A binder at this site must cover hydrophobic side chains that lie among charged ones, while finding hydrogen-bond partners for the polar groups it buries. The target is an NlpC/P60 domain-containing protein from Alphaproteobacteria, and the binder is a nanobody.

Target sequence: MRALDDVHIANAARRWLGTPYRHQASCLGHGADCLGVIRGVWREVVGEEPQALPPYAPGWARGGDAGALGEAAARWLERETGPQDPPPPGRVLLFRLARQGPITHCGIMVEGGGFVHAYQNRAVTLSRFGRYWQARLAGVFRFPLTEG

Starting nanobody: QVQLVESGGGSVQAGGSLRLSCAASGKIFSILIMGWFRQAPGKEREGVAALATRSGITYYADSVKGRFTVSLDNAKNTVYLQMNSLKPEDTALYYCAARVALEGESERKRSRLYWGQGTQVTVSA

Structure prediction before any mutation:
């Protein structure tokens, strides 16, 4: 069943392709930022979003705690350790856009070596997980899916 | 809290058809994905077919594509597997599985994976 969940997550993420960029939004087809895509997939595959999810302002990585995205991921997702070459479909990826900078970006791996994300105020798109993104990878996480 | 009950298994000759049903009951807020797995004697359990409820996307094992069809009745929380052109190698214990978001509140409101007890399908040559 874990392989089925991974495929489910990847397909849920692909539904967001083309959603316009909107800061703090998570509305399929109408608006999302990078975190908004993660939130939308959470709602489809995990359940309701946590009510205590902290708000974030524009520039959240520069003006506040640079670890805010990483802290949210650590709190709500499960960090994956071990080989990540490439990360399997369904994983949440965190990135440092500047090599020594804060974690400010995220996306979701899909089949075929790519990932879905809302990057640089552009609509949700699919990018290849190549050398550029590998160099910027700061963490790999799974959605918290429980066996019953 | 949640029970999955399969029905529709049985014996048929090769080339025949069967329709499996799996009804989910209990404290269900929503069903996220439902599907079918099978395990033949001496083999590992394998995924057969599944349906993601919000997107309507279906998944099939290569060995059953074109022969099996999964469908869902949302009103009854019931998934079906229509099995046509059955072959002896389809003989197995068929399990229903569902990832379910439960009714009630918790801070994280996580889904859980549930399994049925299985229904036997036997296809004779």
């Amino acid at each position: 069943m874990r392989a089925l969940d991974d495929v489910h997550i990847a397909n849920a993420a692909r539904r967001w392709l083309g959603t316009p960029y909107r800061h703090q939004a998570s509305c399929l087809g109408h608006g999302a930022d990078c975190l908004g895509v993660i939130r939308g997939v959470w709602r489809e595959v995990v359940g309701e979003e946590p009510q205590a999810l902290p708000p974030y302002a524009p520039g959240w990585a520069r003006g506040g705690d640079a670890g805010a995205l990483g802290e949210a991921a650590a709190r709500w997702l499960e960090r994956e350790t071990g080989p990540q070459d490439p990360p399997p479909p369904g994983r949440v990826l965190l990135f440092r856009l500047a090599r020594q900078g804060p974690i400010t970006h995220c996306g979701i791996m899909v089949e075929g070596g790519g990932f879905v994300h809302a990057y640089q105020n552009r609509a949700v798109t699919l990018s290849r997980f190549g050398r550029y993104w590998q160099a910027r990878l700061a963490g790999v996480f799974r959605f918290p899916l429980t066996e019953g | 809290q949640v029970q999955l009950v399969e029905s529709g298994g049985g014996s048929v000759q090769a080339g025949g058809s069967l329709r499996l049903s799996c009804a989910a009951s209990g404290k269900i807020f929503s069903i996220l994905i439902m599907g079918w797995f099978r395990q033949a004697p001496g083999k590992e359990r394998e995924g057969v077919a599944a349906l993601a409820t919000r997107s309507g996307i279906t998944y099939y094992a290569d060995s059953v594509k074109g022969r099996f069809t999964v469908s869902l009745d949302n009103a009854k929380n019931t998934v079906y597997l229509q099995m046509n052109s059955l072959k002896p190698e389809d003989t197995a214990l068929y399990y229903c599985a569902a990832r379910v978001a439960l009714e009630g509140e918790s801070e994280r409101k996580r889904s859980r994976l549930y399994w049925g007890q299985g229904t036997q399908v036997t296809v004779s040559a």

Numbering runs sequentially along each chain and follows no antibody scheme. Nothing here is measured: the structures are computed, and each effect on binding reflects a prediction model's judgement of the interface.

## Arg110 to Tyr with Ser111 to Val

In the binder's CDR3, Arg110 grazes the target and Ser111 hydrogen-bonds to the backbone of target Val45 and Val46. Would skipping this pair of mutations mean missing a better binder?

No, predicted binding declines. The variant has no reliable pose, and neither mutation can be blamed alone.

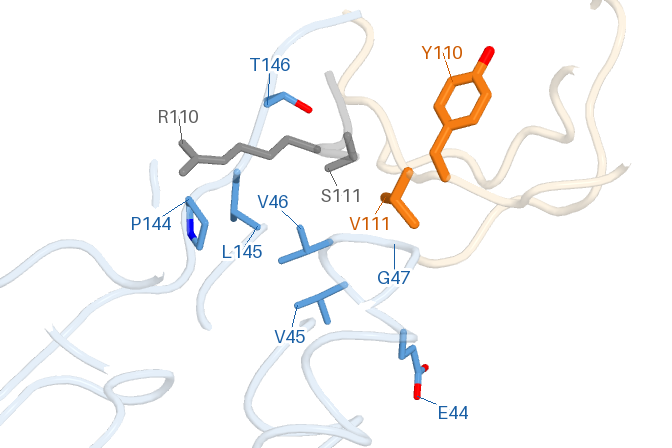
Arg110 to Tyr and Ser111 to Val near target Val45, Val46 and Thr146, with old side chains gray, new ones orange and target residues blue. In every panel, a dashed line is a polar contact in that particular model; the text goes by what most predictions agree on, which may be fewer bonds.

## Ser111 to Leu

Does mutating only Ser111, beside target Val45 and Val46, to Leu favour binding or disfavour it?

The prediction disfavours it and offers no dependable pose. As with Val, a larger, nonpolar side chain may fit poorly against the target's backbone.

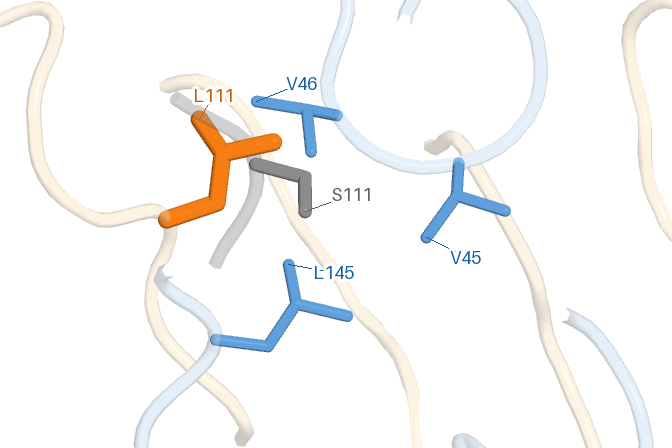
Ser111 to Leu beside target Val45, Val46 and Leu145.

## Ile28 to Thr

Ile28, in CDR1, makes no lasting target contact. Is Thr here likely to reinforce the interaction?

Yes, predicted binding improves, and Thr28 is carried forward. It makes no lasting contact either, so contacts do not explain the gain.

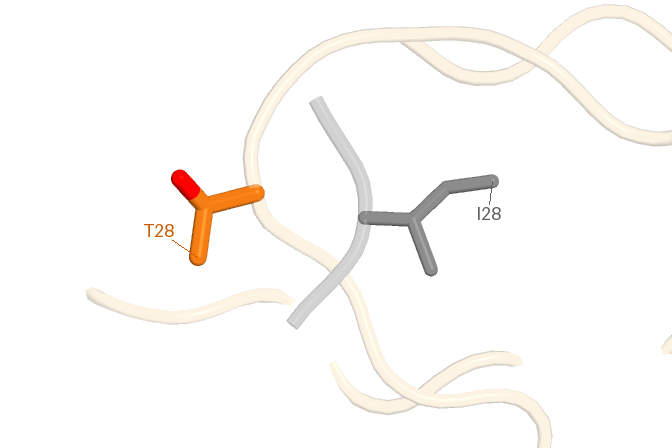
Ile28 to Thr in superposed binders, with no target residue near enough to draw.

## Arg54 to Gln with Ser111 to Phe

Arg54, in CDR2, now hydrogen-bonds to the backbone of target Arg43, and Ser111 to that of target Val45, Val46 and Thr146. Say we introduce Gln and Phe, respectively: gain, loss or no real change?

A large predicted loss, with no trustworthy pose. Crowding at binder position 111 would fit the earlier variants, though Gln54 may contribute.

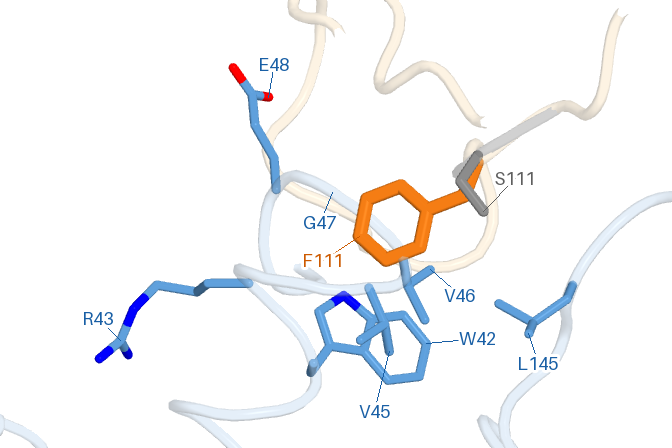
Ser111 to Phe, superposed near target Val45, Val46 and Leu145.

## Arg99 to Lys

Arg99, in CDR3, forms a salt bridge with target Asp5, rests against target Leu145 and hydrogen-bonds to the backbone of target Thr146. Relative to the best design so far, would Lys be expected to raise or lower binding?

Lower it sharply, the model predicts, and no convincing pose emerges. Lys keeps the charge, so Arg's reach and its several hydrogen-bond donors probably matter.

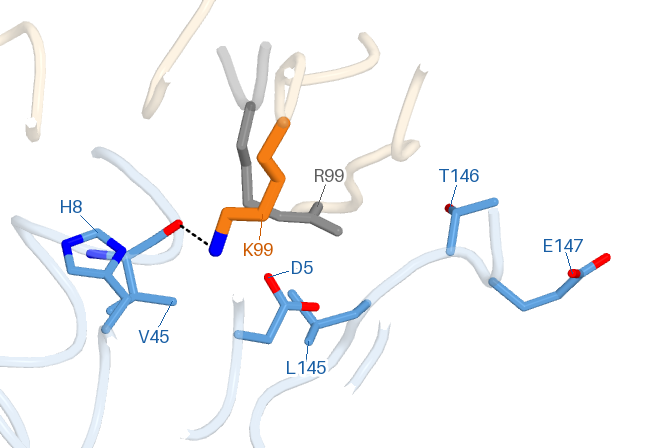
Arg99 to Lys near target Asp5, Leu145 and Thr146.

## Arg99 to Leu with Leu113 to Phe

Arg99 links target Asp5 and Thr146. Later in CDR3, Leu113 touches target Met1 and Glu147 and pairs its backbone with target Thr146 and Gly148. In which direction do these two mutations push binding?

Steeply downward in the prediction, leaving the pose uncertain. Losing the salt bridge is a plausible cause, but the effect of Phe113 is not isolated.

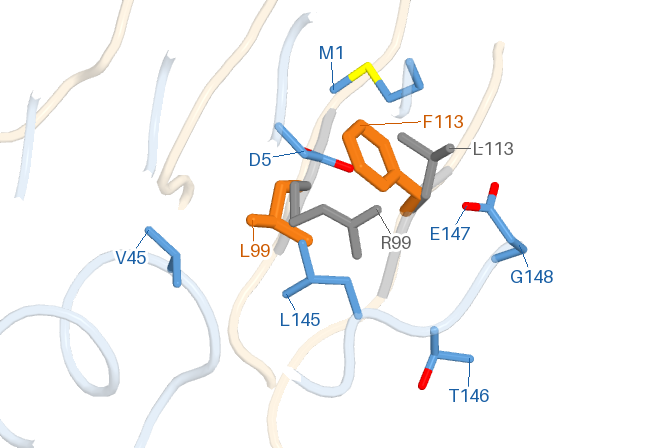
Arg99 to Leu and Leu113 to Phe, superposed near target Met1, Asp5 and Thr146.

## Leu32 to Arg

Leu32, in CDR1, lies against target Val45 and Val46. Would dropping the Arg variant mean missing a better binder?

Yes, it is predicted to bind better, and it is kept. Arg32 contacts target Glu44 and hydrogen-bonds to the backbone of target Arg43 and Glu44. These sit near a helix end, where free carbonyls probably welcome a positively charged donor.

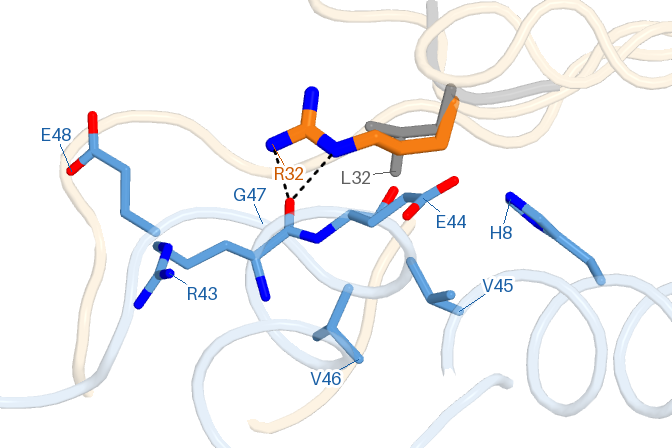
Leu32 to Arg beside target Arg43, Glu44, Val45 and Val46.

## Arg54 to Ile

Binder Arg54 now only brushes target Arg43 and Glu44. Does Ile favour binding or disfavour it?

It favours binding in the model and joins the design. Ile54 settles against target Glu44, perhaps covering that side chain's carbons more steadily than a flexible Arg does.

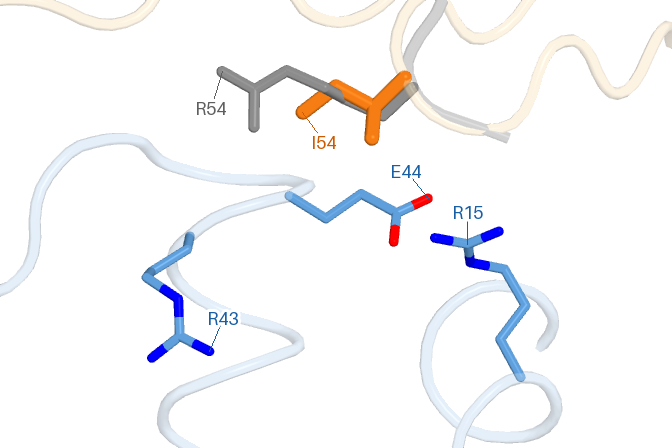
Arg54 to Ile near target Arg15, Arg43 and Glu44.

## Glu105 to Ser

Glu105, in CDR3, has no consistent target partner at this stage. Is Ser likely to reinforce the interaction?

No, predicted binding stays about the same, and Glu105 remains. Ser finds no partner either, which may be why it matters little.

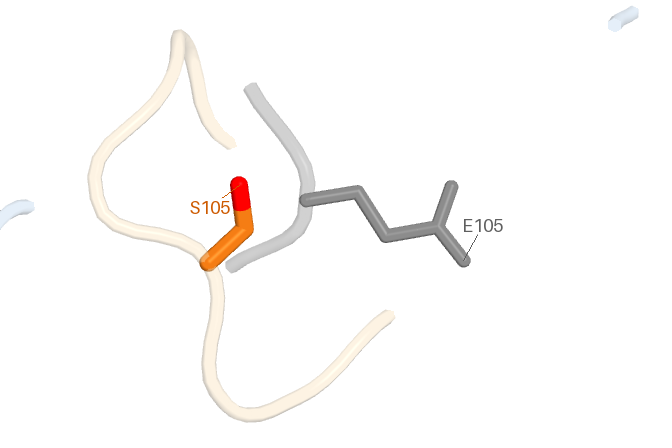
Glu105 to Ser, with no target residue close enough to show.

## Tyr59 to Trp

Tyr59, in CDR2, covers target Leu4 and Val7 and hydrogen-bonds to target Asn11. Say we engineer in Trp: gain, loss or no real change?

A large computed loss. Trp still touches target Leu4 and Val7, but the hydrogen bond disappears, the pose shifts and binder Ile33 loses contact with target Leu4. The larger ring may be too bulky for this helix face.

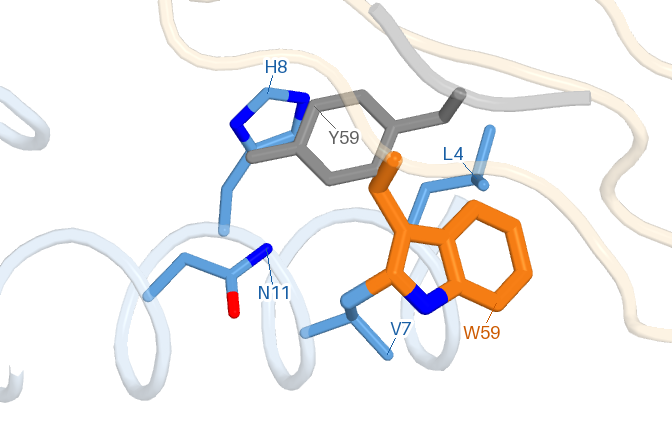
Tyr59 to Trp beside target Leu4, Val7 and Asn11.

## Arg99 to Trp

Binder Arg99 still engages target Asp5, Leu145 and Thr146. Would Trp be expected to raise or lower binding relative to the best design so far?

Lower it greatly, by prediction, with no reliable pose. Like Lys and Leu, Trp presumably cannot bridge the acid and the backbone as Arg does.

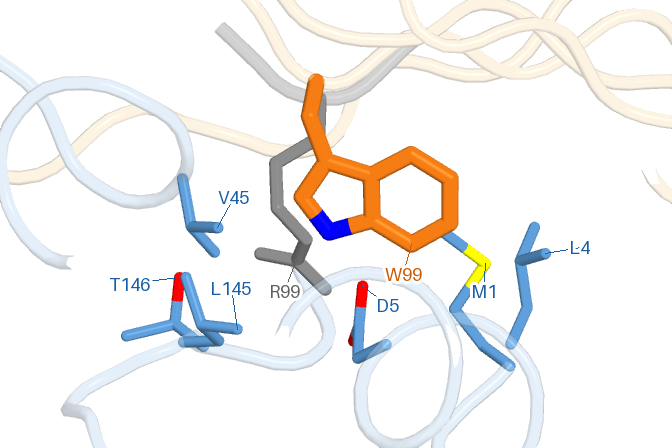
Arg99 to Trp, superposed near target Asp5, Leu145 and Thr146.

## Ile33 to Leu with Tyr59 to Gln

Ile33, in CDR1, touches target Leu4 and His8, while Tyr59 meets target Leu4, Val7 and Asn11. In which direction does this pair of mutations push binding?

Upward, the model predicts, and both are carried forward. Leu33 keeps the same partners. Gln59 touches target Leu4 and Val7 and hydrogen-bonds to the Leu4 backbone. Binder Ile57 gains contact with target Asn11 and Arg15, and binder Leu102 gains a backbone hydrogen bond with target Val46. A slimmer residue at 59 may seat the helix better, but neither mutation earns the credit alone.

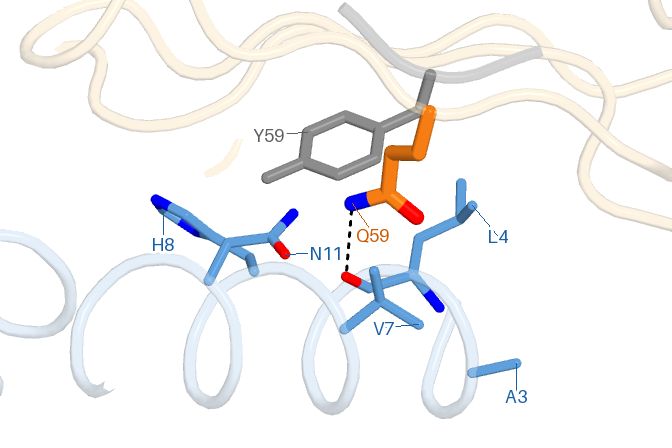
Tyr59 to Gln beside target Leu4, Val7 and Asn11.

## Leu113 to Gly

Binder Leu113 now touches only target Met1. Would leaving out the Gly variant mean missing a better binder?

No, predicted binding is about equal, so Leu113 stays. Gly113 forms backbone hydrogen bonds with target Thr146 and Gly148, and binder Ala97 picks up target Met1, possibly offsetting the lost side chain.

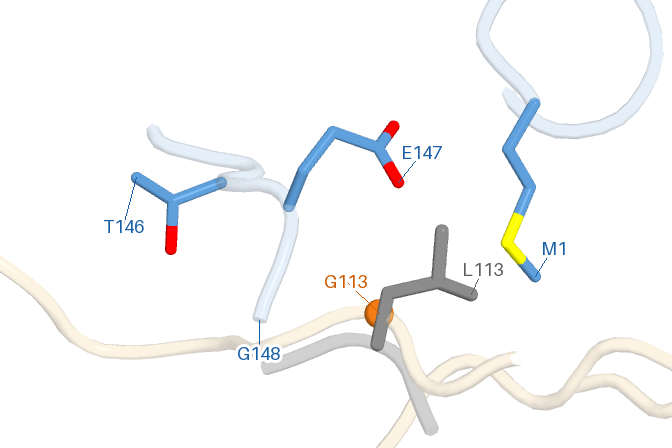
Leu113 to Gly near target Met1, Thr146 and Gly148.

## Ser106 to Pro with Leu113 to Gly

In CDR3, Ser106 skims target Trp76 and Leu113 rests on target Met1. Do these mutations together favour binding or disfavour it?

Neither, it seems from the prediction, and they are not kept. Pro106 has no stable contact, while Gly113 again pairs with the target's backbone. The pose shifts: binder Arg99 gains a salt bridge with target Glu147, and binder Arg32 lets go of target Glu44. These changes may cancel.

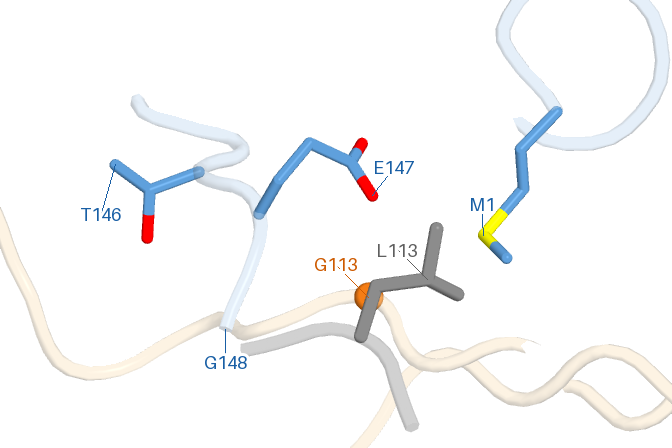
Leu113 to Gly in the double variant, near target Met1, Thr146, Glu147 and Gly148.

## Leu102 to Ile

Leu102, in CDR3, lies against target Val46 and shares a backbone hydrogen bond with it. Is Ile likely to reinforce the interaction?

No, modelled binding is essentially unchanged, and Leu102 stays. Ile102 loses those contacts, but new hydrogen bonds from binder Arg108 to the backbone of target Ala74 and Leu77 may compensate.

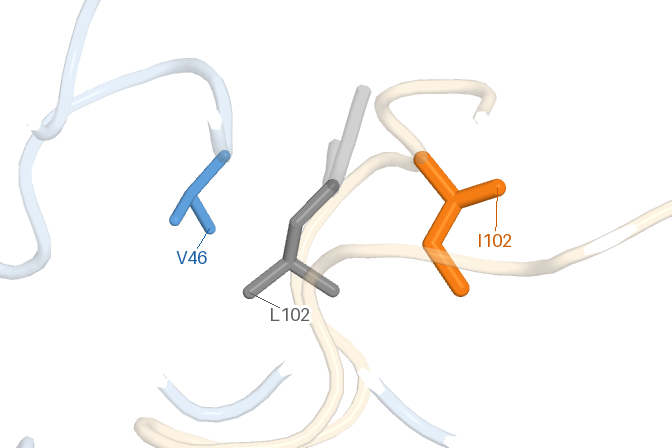
Leu102 to Ile beside target Val46.

## Ile54 to Gly

Binder Ile54 leans on target Glu44. Say we substitute Gly: gain, loss or no real change?

A predicted loss. Gly54 makes no lasting contact, which supports the idea that side-chain packing helps here.

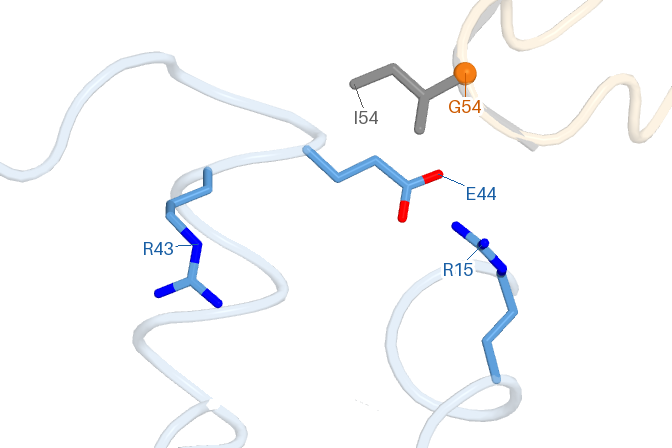
Ile54 to Gly near target Arg15, Arg43 and Glu44.

## What this target wants

The best design overall carries Ile28 to Thr, Leu32 to Arg, Ile33 to Leu, Arg54 to Ile and Tyr59 to Gln. It is predicted to bind far better than the starting nanobody, through a confidently modelled interface.

Final nanobody: QVQLVESGGGSVQAGGSLRLSCAASGKTFSIRLMGWFRQAPGKEREGVAALATISGITQYADSVKGRFTVSLDNAKNTVYLQMNSLKPEDTALYYCAARVALEGESERKRSRLYWGQGTQVTVSA

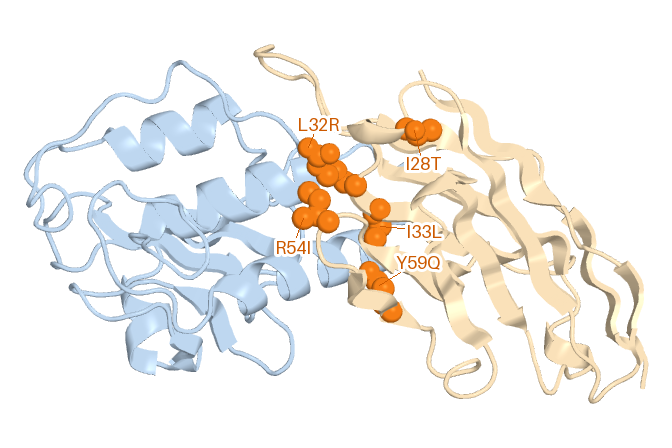
The whole complex, with the target pale blue, the binder pale orange and the mutated side chains as orange spheres.

The predictions favour Arg at binder position 99 to link target Asp5 and Thr146, Arg at 32 to meet the backbone of target Arg43 and Glu44, and a small, polar Ser at 111. They also favour an aliphatic side chain at 54 against target Glu44, and Leu33 together with Gln59 along the helix bearing target Leu4. Thr at binder position 28 helps for reasons that remain unclear.

Predicted binding tolerates Ile102, Ser105 and Gly113 in the binder, the last with or without Pro106. The models argue against replacing Arg99, even with Lys, putting larger hydrophobic residues at 111, enlarging 59 to Trp, or removing the side chain at 54.